# A nanobody against ferrous iron transport protein A

The starting design is a nanobody (VHH) that rests against the helices and loops of ferrous iron transport protein A from Micrococcales. Every structure here is predicted and every outcome is inferred from those predictions; nothing is measured.

Target sequence: MTLHESPVGASFRVTAVRLSAPAALRLSEMGIRLGTLAYVSQRAAFGGRVVAVAGSRFALDGGTAGLIDVEALAGRP

Starting binder: QVQLVESGGGLVQAEGSLRLSCLVSGDYFGDASLGWYRQAPGKQREFVARIASDGSTNYADSVRGRFTISKDNSKKTLYLQMGSLQPEDTAVYYCRLDFLFPYWGQGTQVTVSS

Structure prediction before any mutation:
């Protein structure tokens, strides 16, 4: 599934980043890369998500969220 | 760096048509949502239309059926085709790119005379 489909409060692991190389590099610089553990803290406009990773929060619009594949972490904090 | 430059604004008679363009230089054109916003005198900036990287679109109710958003990835250009223009469409129109945070253009004036 993608980050776009993840509900508020969901914890996840990033399984793929299907963005251009400059965009993927930018996300990686902010801590979002293959294998990243994070959670959805809030919704944003137009299907966007606010993602919390390593004590920081980042808004990702719906387009970006739809290009990040994730797996849900059931029962994890 | 991302820069957005709008063009195509001007004066047009009611019921007329106008096509706005937004040239995006730099990165992220294909990775993020692109959109148009407008600000009329004395009002807050309002959403007009957006197109996501997958081509899906959303429109404000006030423009649905009259305006069409599109993009050309090879030219890194976002378009707004505006038809059936009315005086209440008079505003400064802004191009916006959304990747992690918004990038804005400087705006182009559209004036619709009755």
């Amino acid at each position: 599934m993608t980050l776009h489909e993840s509900p508020v409060g969901a914890s996840f692991r990033v399984t793929a980043v299907r963005l251009s190389a400059p965009a993927a590099l930018r996300l990686s610089e902010m801590g979002i890369r293959l294998g990243t553990l994070a959670y959805v803290s809030q919704r944003a406009a137009f299907g966007g998500r606010v993602v919390a990773v390593a004590g920081s929060r980042f808004a990702l619009d719906g387009g970006t969220a739809g290009l990040i594949d994730v797996e849900a972490l059931a029962g994890r904090p | 760096q991302v820069q957005l430059v709008e063009s195509g604004g001007g004066l047009v008679q009611a019921e007329g048509s106008l096509r706005l363009s937004c040239l995006v230089s730099g990165d992220y054109f294909g990775d993020a949502s692109l959109g148009w916003y407008r600000q009329a005198p004395g009002k807050q900036r309002e959403f007009v239309a957006r197109i996501a990287s997958d081509g899906s679109t959303n429109y404000a109710d006030s423009v649905r059926g009259r305006f069409t958003i599109s993009k050309d990835n090879s030219k890194k250009t976002l378009y707004l085709q505006m038809g059936s223009l009315q005086p209440e469409d008079t505003a400064v129109y802004y191009c916006r790119l959304d990747f992690l945070f918004p990038y804005w253009g400087q705006g182009t004036q559209v004036t619709v005379s009755s």

Numbering is sequential along each chain. In the binder's first recognition loop, CDR1, Asp27 and Tyr28 meet target Pro22 and Ala23, while Asp31 and Ser33 hydrogen-bond to target Ser20 and Asp61, respectively. Binder Phe47 and Arg50 lie against target Phe46. From CDR3, Phe99 and Leu100 cover the target helix bearing Ala23, Arg26, Leu27 and Met30. Each trial alters the best binder so far, the incumbent, and is compared with it.

## 1. Serine 33 to arginine

Binder Ser33 touches target Asp61 and hydrogen-bonds to it through the backbone. With arginine, the modelled interaction gets weaker and no reliable pose emerges. Although the charges are complementary, the long side chain may not fit.

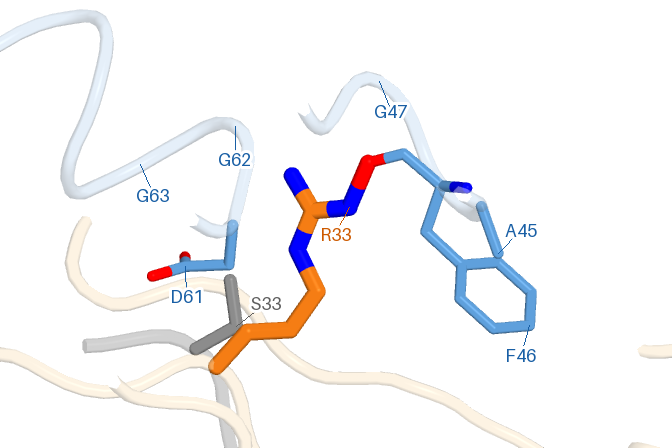
Serine 33 (gray) to arginine (orange), with target residues in blue, including Phe46 and Asp61. These views use one predicted model apiece and draw its polar contacts as dashes; the text follows the consensus of the predictions, so the two can differ.

## 2. Serine 33 to asparagine

A smaller polar substitution takes the same place beside target Asp61. The modelled interaction again weakens, leaving the binder's placement uncertain. Even modest extra bulk may disturb the backbone's close approach.

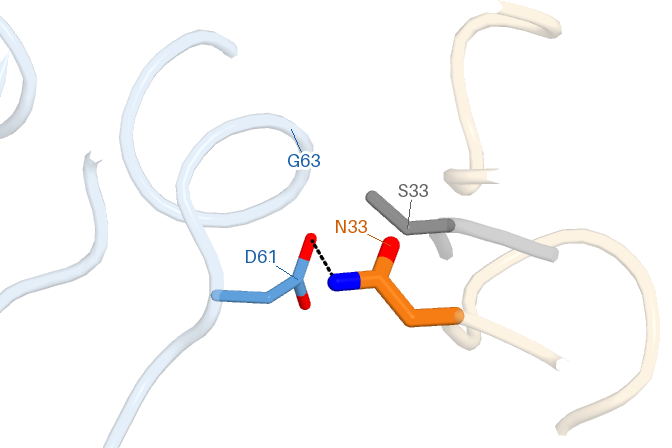
Serine 33 to asparagine, beside target Asp61 and Gly63.

## 3. Phenylalanine 99 to leucine

Binder Phe99 lies across target Leu19, Ala23, Arg26 and Leu27. Leucine gives a weaker modelled interaction, without a dependable pose. It is still hydrophobic, but probably cannot cover the same surface as a broad ring.

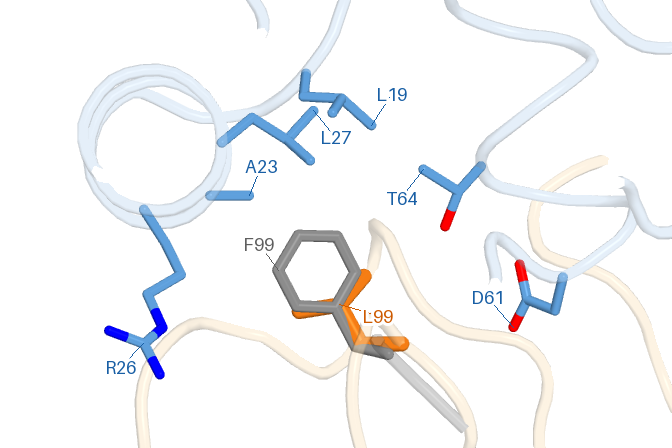
Phenylalanine 99 to leucine, overlaid on the earlier pose near target Leu19, Ala23, Arg26 and Leu27.

## 4. Arginine 50 to leucine

Binder Arg50, in CDR2, leans on target Phe46. The modelled interaction is about unchanged, so the incumbent keeps arginine. Leu50 also touches Phe46, suggesting that an aliphatic surface suffices for this contact. Hydrogen bonds appear from binder Ser33 and Ser53 to target Asp61, and from Ser53 to the target Thr64 backbone, without a net gain.

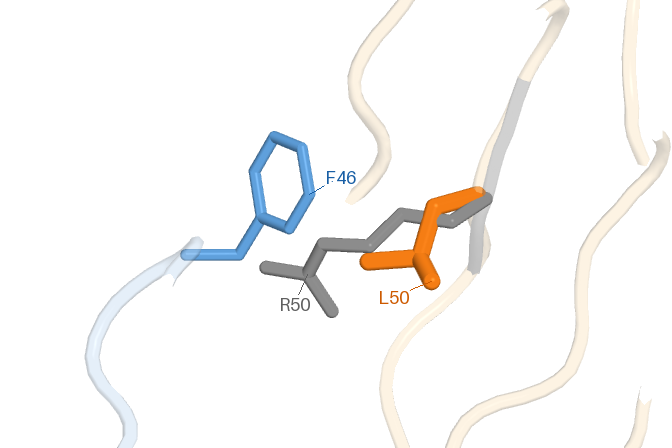
Arginine 50 to leucine beside target Phe46, with the old binder overlaid on the new pose.

## 5. Aspartate 31 to isoleucine, serine 33 to valine, phenylalanine 99 to leucine

Binder Asp31 and Ser33 hydrogen-bond to target Ser20 and Asp61, while Phe99 covers the helix. Together the substitutions weaken the modelled interaction, and the pose becomes doubtful. Leu99 is already unfavorable alone, so the effect of the other two is unknown.

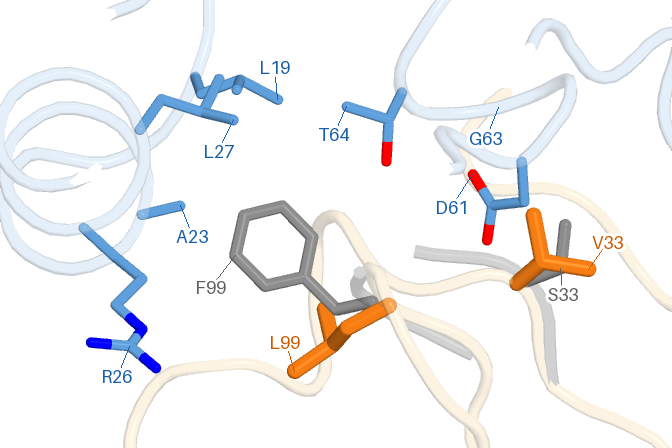
Phenylalanine 99 to leucine and serine 33 to valine, overlaid on the earlier pose near target Ala23, Arg26 and Asp61.

## 6. Arginine 50 to tryptophan

A large aromatic group replaces the binder arginine that touches target Phe46. The result is a weaker modelled interaction with no settled arrangement. Since leucine is tolerated here, rigid bulk is a likelier cause than lost charge.

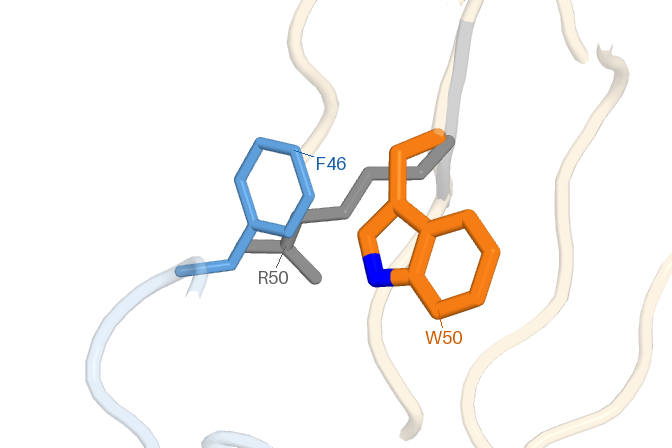
Arginine 50 to tryptophan, overlaid on the earlier pose beside target Phe46.

## 7. Arginine 50 to tyrosine, phenylalanine 99 to leucine, leucine 100 to tryptophan

Binder Arg50 meets target Phe46, while Phe99 and Leu100 share target Arg26 and Leu27. The modelled interaction gets weaker, and new contacts cannot be assigned reliably. The added rings may crowd the interface, though Leu99 could account for the decline by itself.

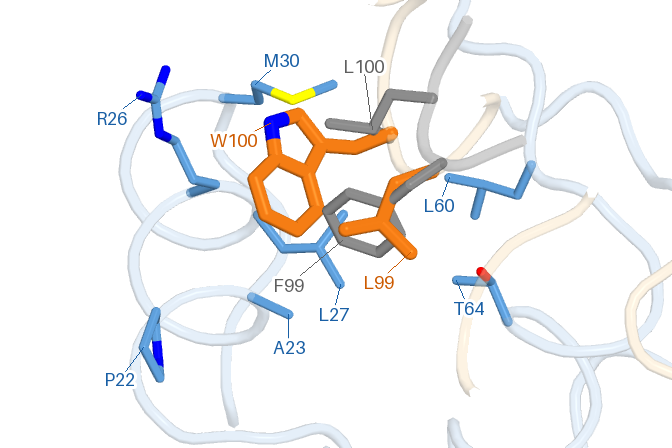
Leucine 100 to tryptophan and phenylalanine 99 to leucine, near target Arg26, Leu27 and Met30.

## 8. Phenylalanine 99 to asparagine

A polar amide replaces the binder ring that touches target Leu19, Ala23, Arg26 and Leu27. This weakens the modelled interaction and leaves the docking unclear. Taken with the leucine result, it suggests that the site needs the ring's size or shape.

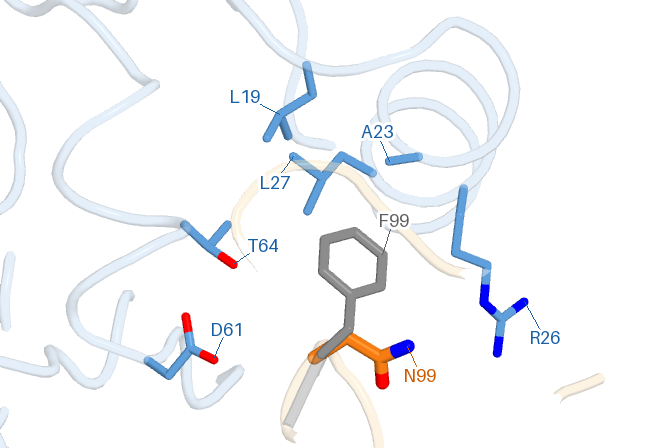
Phenylalanine 99 to asparagine, overlaid on the earlier pose near target Leu19, Ala23, Arg26 and Leu27.

## 9. Tyrosine 28 to leucine

Binder Tyr28 rests on target Ala23. With leucine the modelled interaction is weaker, and no trustworthy pose results. A flat ring may reach over the small alanine in a way that a shorter, branched chain cannot.

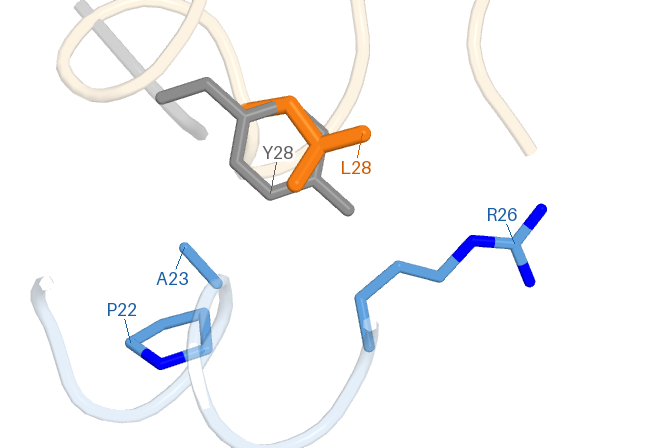
Tyrosine 28 to leucine, near target Pro22, Ala23 and Arg26.

## 10. Aspartate 31 to phenylalanine

Binder Asp31 touches target Leu19 and Ala23 and hydrogen-bonds to both the backbone and side chain of target Ser20. The modelled interaction loses strength, and the placement is uncertain. A phenyl ring cannot reproduce those bonds, which probably explains the loss.

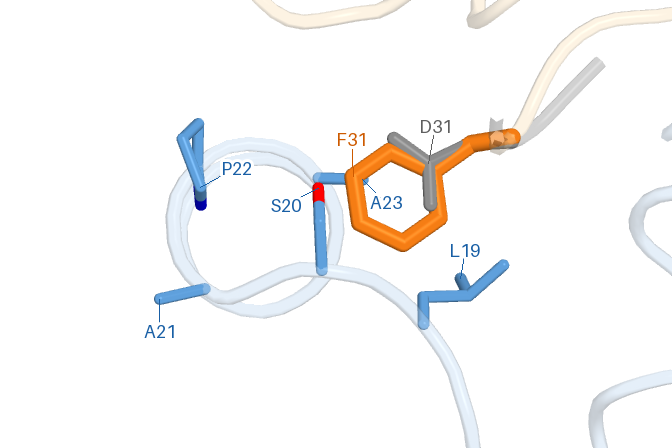
Aspartate 31 to phenylalanine, overlaid on the earlier pose near target Leu19, Ser20 and Ala23.

## 11. Alanine 32 to tyrosine

Binder Ala32 only grazes target Asp61. Tyrosine makes the modelled interaction weaker, with no well-defined pose. There may be too little room for a ring between the hydrogen-bonding binder residues 31 and 33.

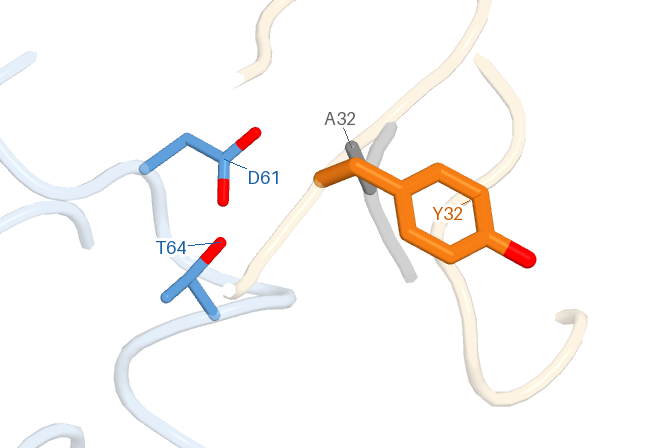
Alanine 32 to tyrosine, overlaid on the earlier pose near target Asp61 and Thr64.

## 12. Leucine 100 to isoleucine

Binder Leu100 contacts target Arg26, Leu27 and Met30. The modelled interaction gets stronger, and this variant becomes the incumbent. Ile100 keeps those partners and adds target Phe58, although binder Ser33 loses its backbone hydrogen bond to target Asp61. Branching nearer the backbone seems to suit this largely hydrophobic patch.

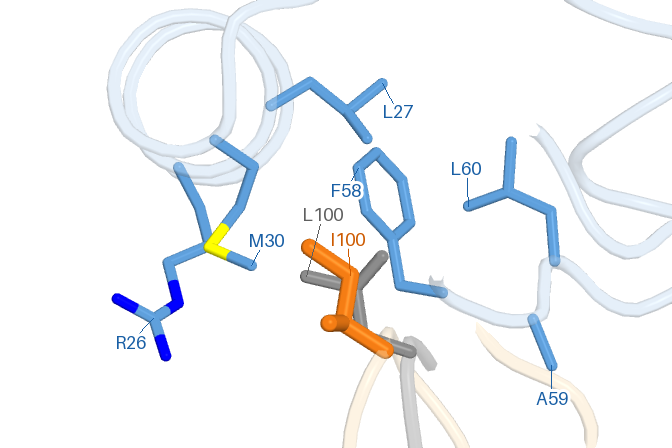
Leucine 100 to isoleucine, among target Arg26, Leu27, Met30 and Phe58.

## 13. Serine 33 to alanine, phenylalanine 101 to leucine, proline 102 to glycine

Binder Ser33 sits against target Asp61, Phe101 brushes target Arg26, and Pro102 has no consistent partner. A far weaker modelled interaction follows, without a credible pose. Losing the serine hydroxyl or reshaping CDR3 could be responsible, but the trial does not separate them.

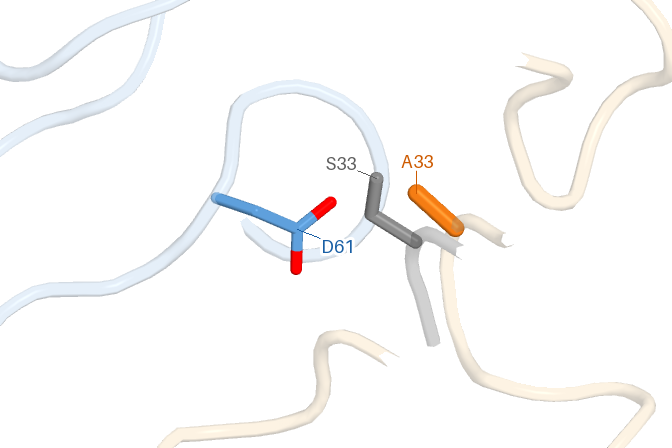
Serine 33 to alanine, beside target Asp61.

## 14. Aspartate 98 to histidine

Binder Asp98 lies just within reach of target Asp61. Histidine strengthens the modelled interaction and joins Ile100 in the incumbent. His98 touches target Ala59. Target Asp61 gains a hydrogen bond from binder Ser33 and a salt bridge with binder Arg50, while binder Phe99 reaches target Thr64. Removing a negative charge near Asp61 plausibly relieves repulsion and lets these partners close in.

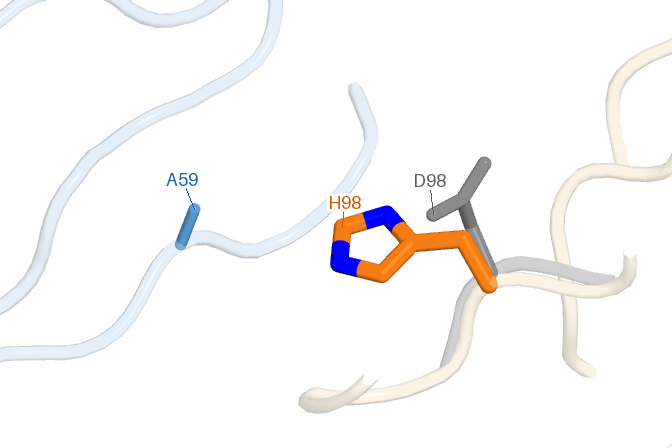
Aspartate 98 to histidine, beside target Ala59.

## 15. Tyrosine 28 to aspartate

In the incumbent, Tyr28 spans target Pro22, Ala23 and Arg26. The modelled interaction becomes far weaker, and the binder cannot be placed with confidence. Any attraction to Arg26 apparently fails to make up for the ring, which leucine also lacks.

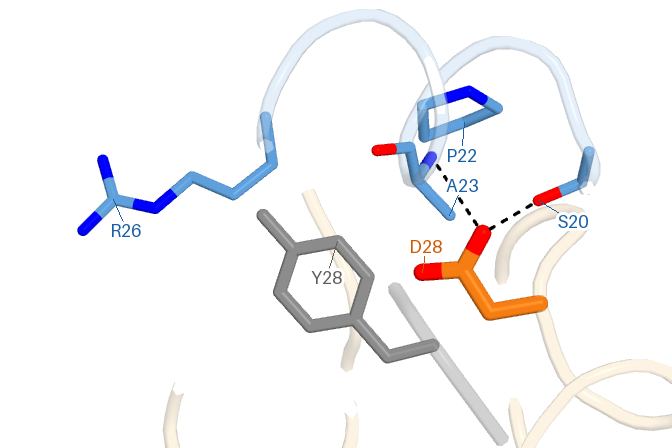
Tyrosine 28 to aspartate, near target Pro22, Ala23 and Arg26.

## 16. Isoleucine 100 to leucine

This substitution restores the starting residue where binder Ile100 touches target Arg26, Leu27, Met30 and Phe58. The modelled interaction weakens, so isoleucine stays. Leucine retains only Arg26 and Leu27, supporting the inference that shape matters here even at equal size.

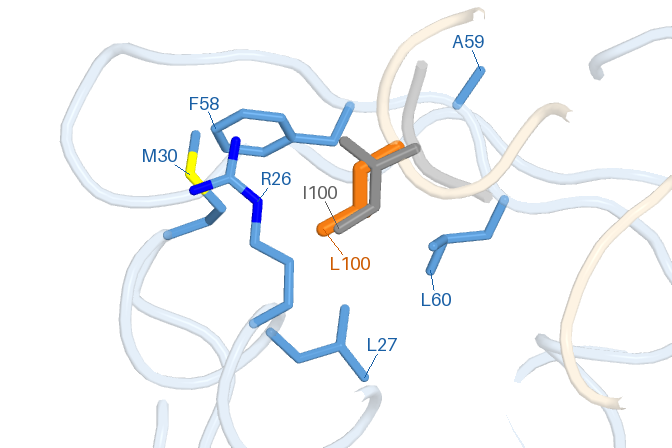
Isoleucine 100 to leucine, among target Arg26, Leu27, Met30 and Phe58.

## 17. Alanine 52 to arginine, serine 53 to tryptophan, phenylalanine 99 to methionine

Binder Ala52 skims target Asp61, and Ser53 skims target Gly63, Thr64 and Leu67. Binder Phe99 contacts target Leu19, Ala23, Arg26, Leu27 and Thr64. The combination leaves the modelled interaction far weaker and the pose unresolved. Crowding at CDR2 and loss of the Phe99 ring are both possible causes.

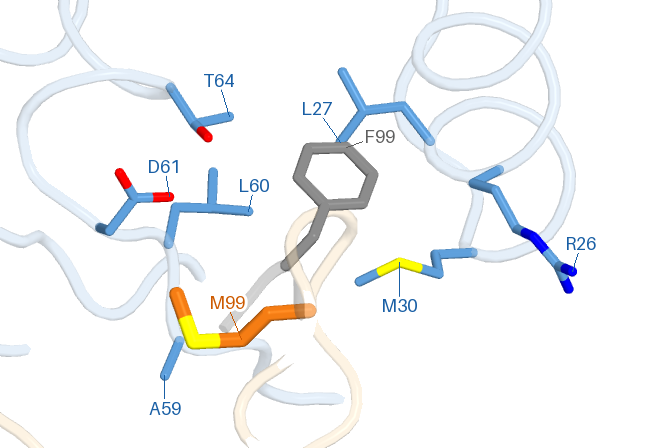
Phenylalanine 99 to methionine, near target Arg26, Leu27 and Thr64.

## 18. Serine 53 to asparagine, phenylalanine 101 to glycine, proline 102 to glycine

Binder Ser53 lightly meets target Gly63, Thr64 and Leu67, Phe101 now rests on target Met30, and Pro102 makes no lasting contact. The modelled interaction grows stronger, and all three substitutions enter the incumbent.

Asn53 settles against target Gly63, while neither new glycine steadily touches the target. Binder Ala32 and His98 now contact target Asp61, and Ser33 trades its packing there for a renewed backbone hydrogen bond. Binder Tyr28 loses target Arg26, and Phe99 loses target Leu19. A more flexible CDR3 may let the binder shift toward Asp61, but no single substitution can take the credit.

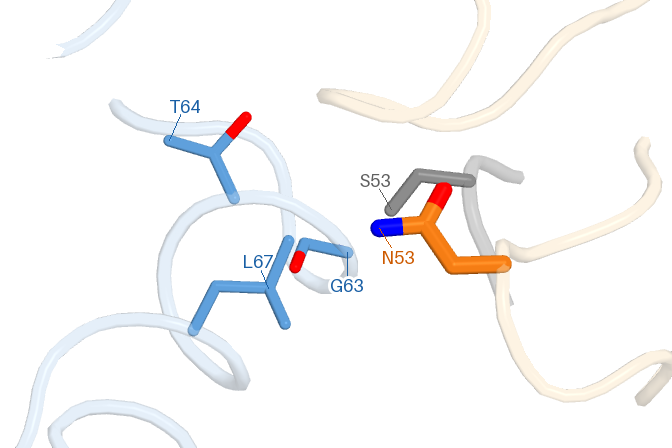
Serine 53 to asparagine, near target Gly63, Thr64 and Leu67.

## 19. Aspartate 31 to threonine

Binder Asp31 touches target Leu19 and Ala23, hydrogen-bonds to target Ser20, and bonds through its own backbone to target Thr64. With threonine the modelled interaction is far weaker, and no convincing pose remains. A neutral hydroxyl probably cannot stand in for the carboxylate at Ser20. The incumbent keeps aspartate.

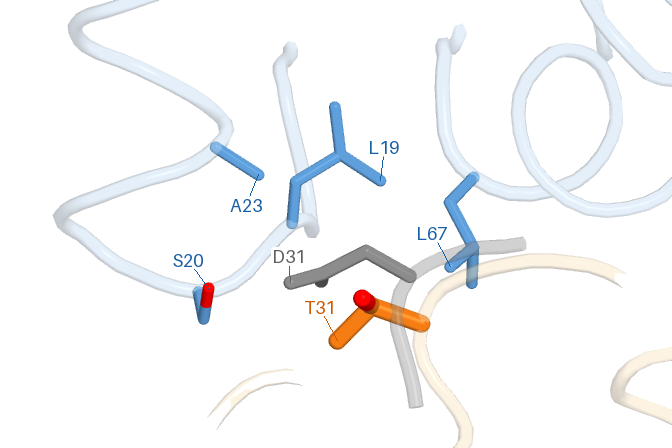
Aspartate 31 to threonine, overlaid on the earlier pose near target Leu19, Ser20 and Ala23.

## What the target asks of a binder

The best design comes from trial 18. It carries serine 53 to asparagine, aspartate 98 to histidine, leucine 100 to isoleucine, phenylalanine 101 to glycine and proline 102 to glycine. Its modelled interaction is far stronger than the starting design's, although the interface is predicted with only moderate confidence.

Final binder: QVQLVESGGGLVQAEGSLRLSCLVSGDYFGDASLGWYRQAPGKQREFVARIANDGSTNYADSVRGRFTISKDNSKKTLYLQMGSLQPEDTAVYYCRLHFIGGYWGQGTQVTVSS

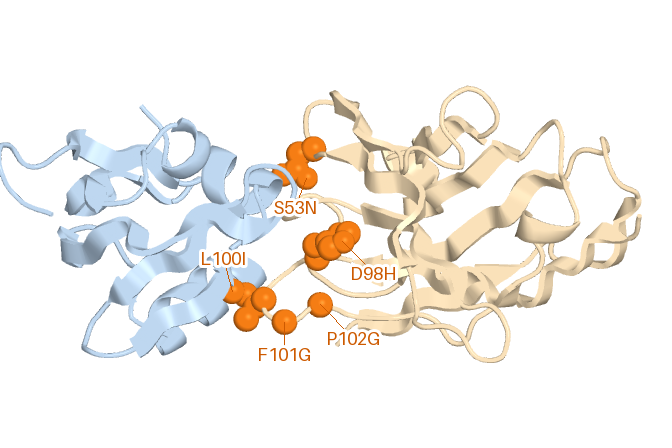
The final complex, with the target pale blue, the binder pale orange and side chains that differ from the start as orange spheres.

Along the target helix, the predictions favor closely fitted hydrophobic surfaces: binder Tyr28 over target Pro22 and Ala23, Phe99 against target Ala23, Arg26 and nearby Thr64, and Ile100 against target Leu27 and Met30.

At the target loops, they favor a carboxylate at binder position 31 for target Ser20, and the small Ala32 and Ser33 beside target Asp61, with histidine preferred to aspartate at position 98. Binder Phe47, Arg50 and Asn58 gather around target Phe46. Arg50 also pairs with Asp61, though leucine does about as well in the starting design. Asn53, Gly101 and Gly102 are supported only as a set.

The predictions argue against removing the rings at binder positions 28 and 99, replacing Asp31, enlarging residues 32 and 33, putting tryptophan at 50, or leaving a negative charge at 98 next to target Asp61.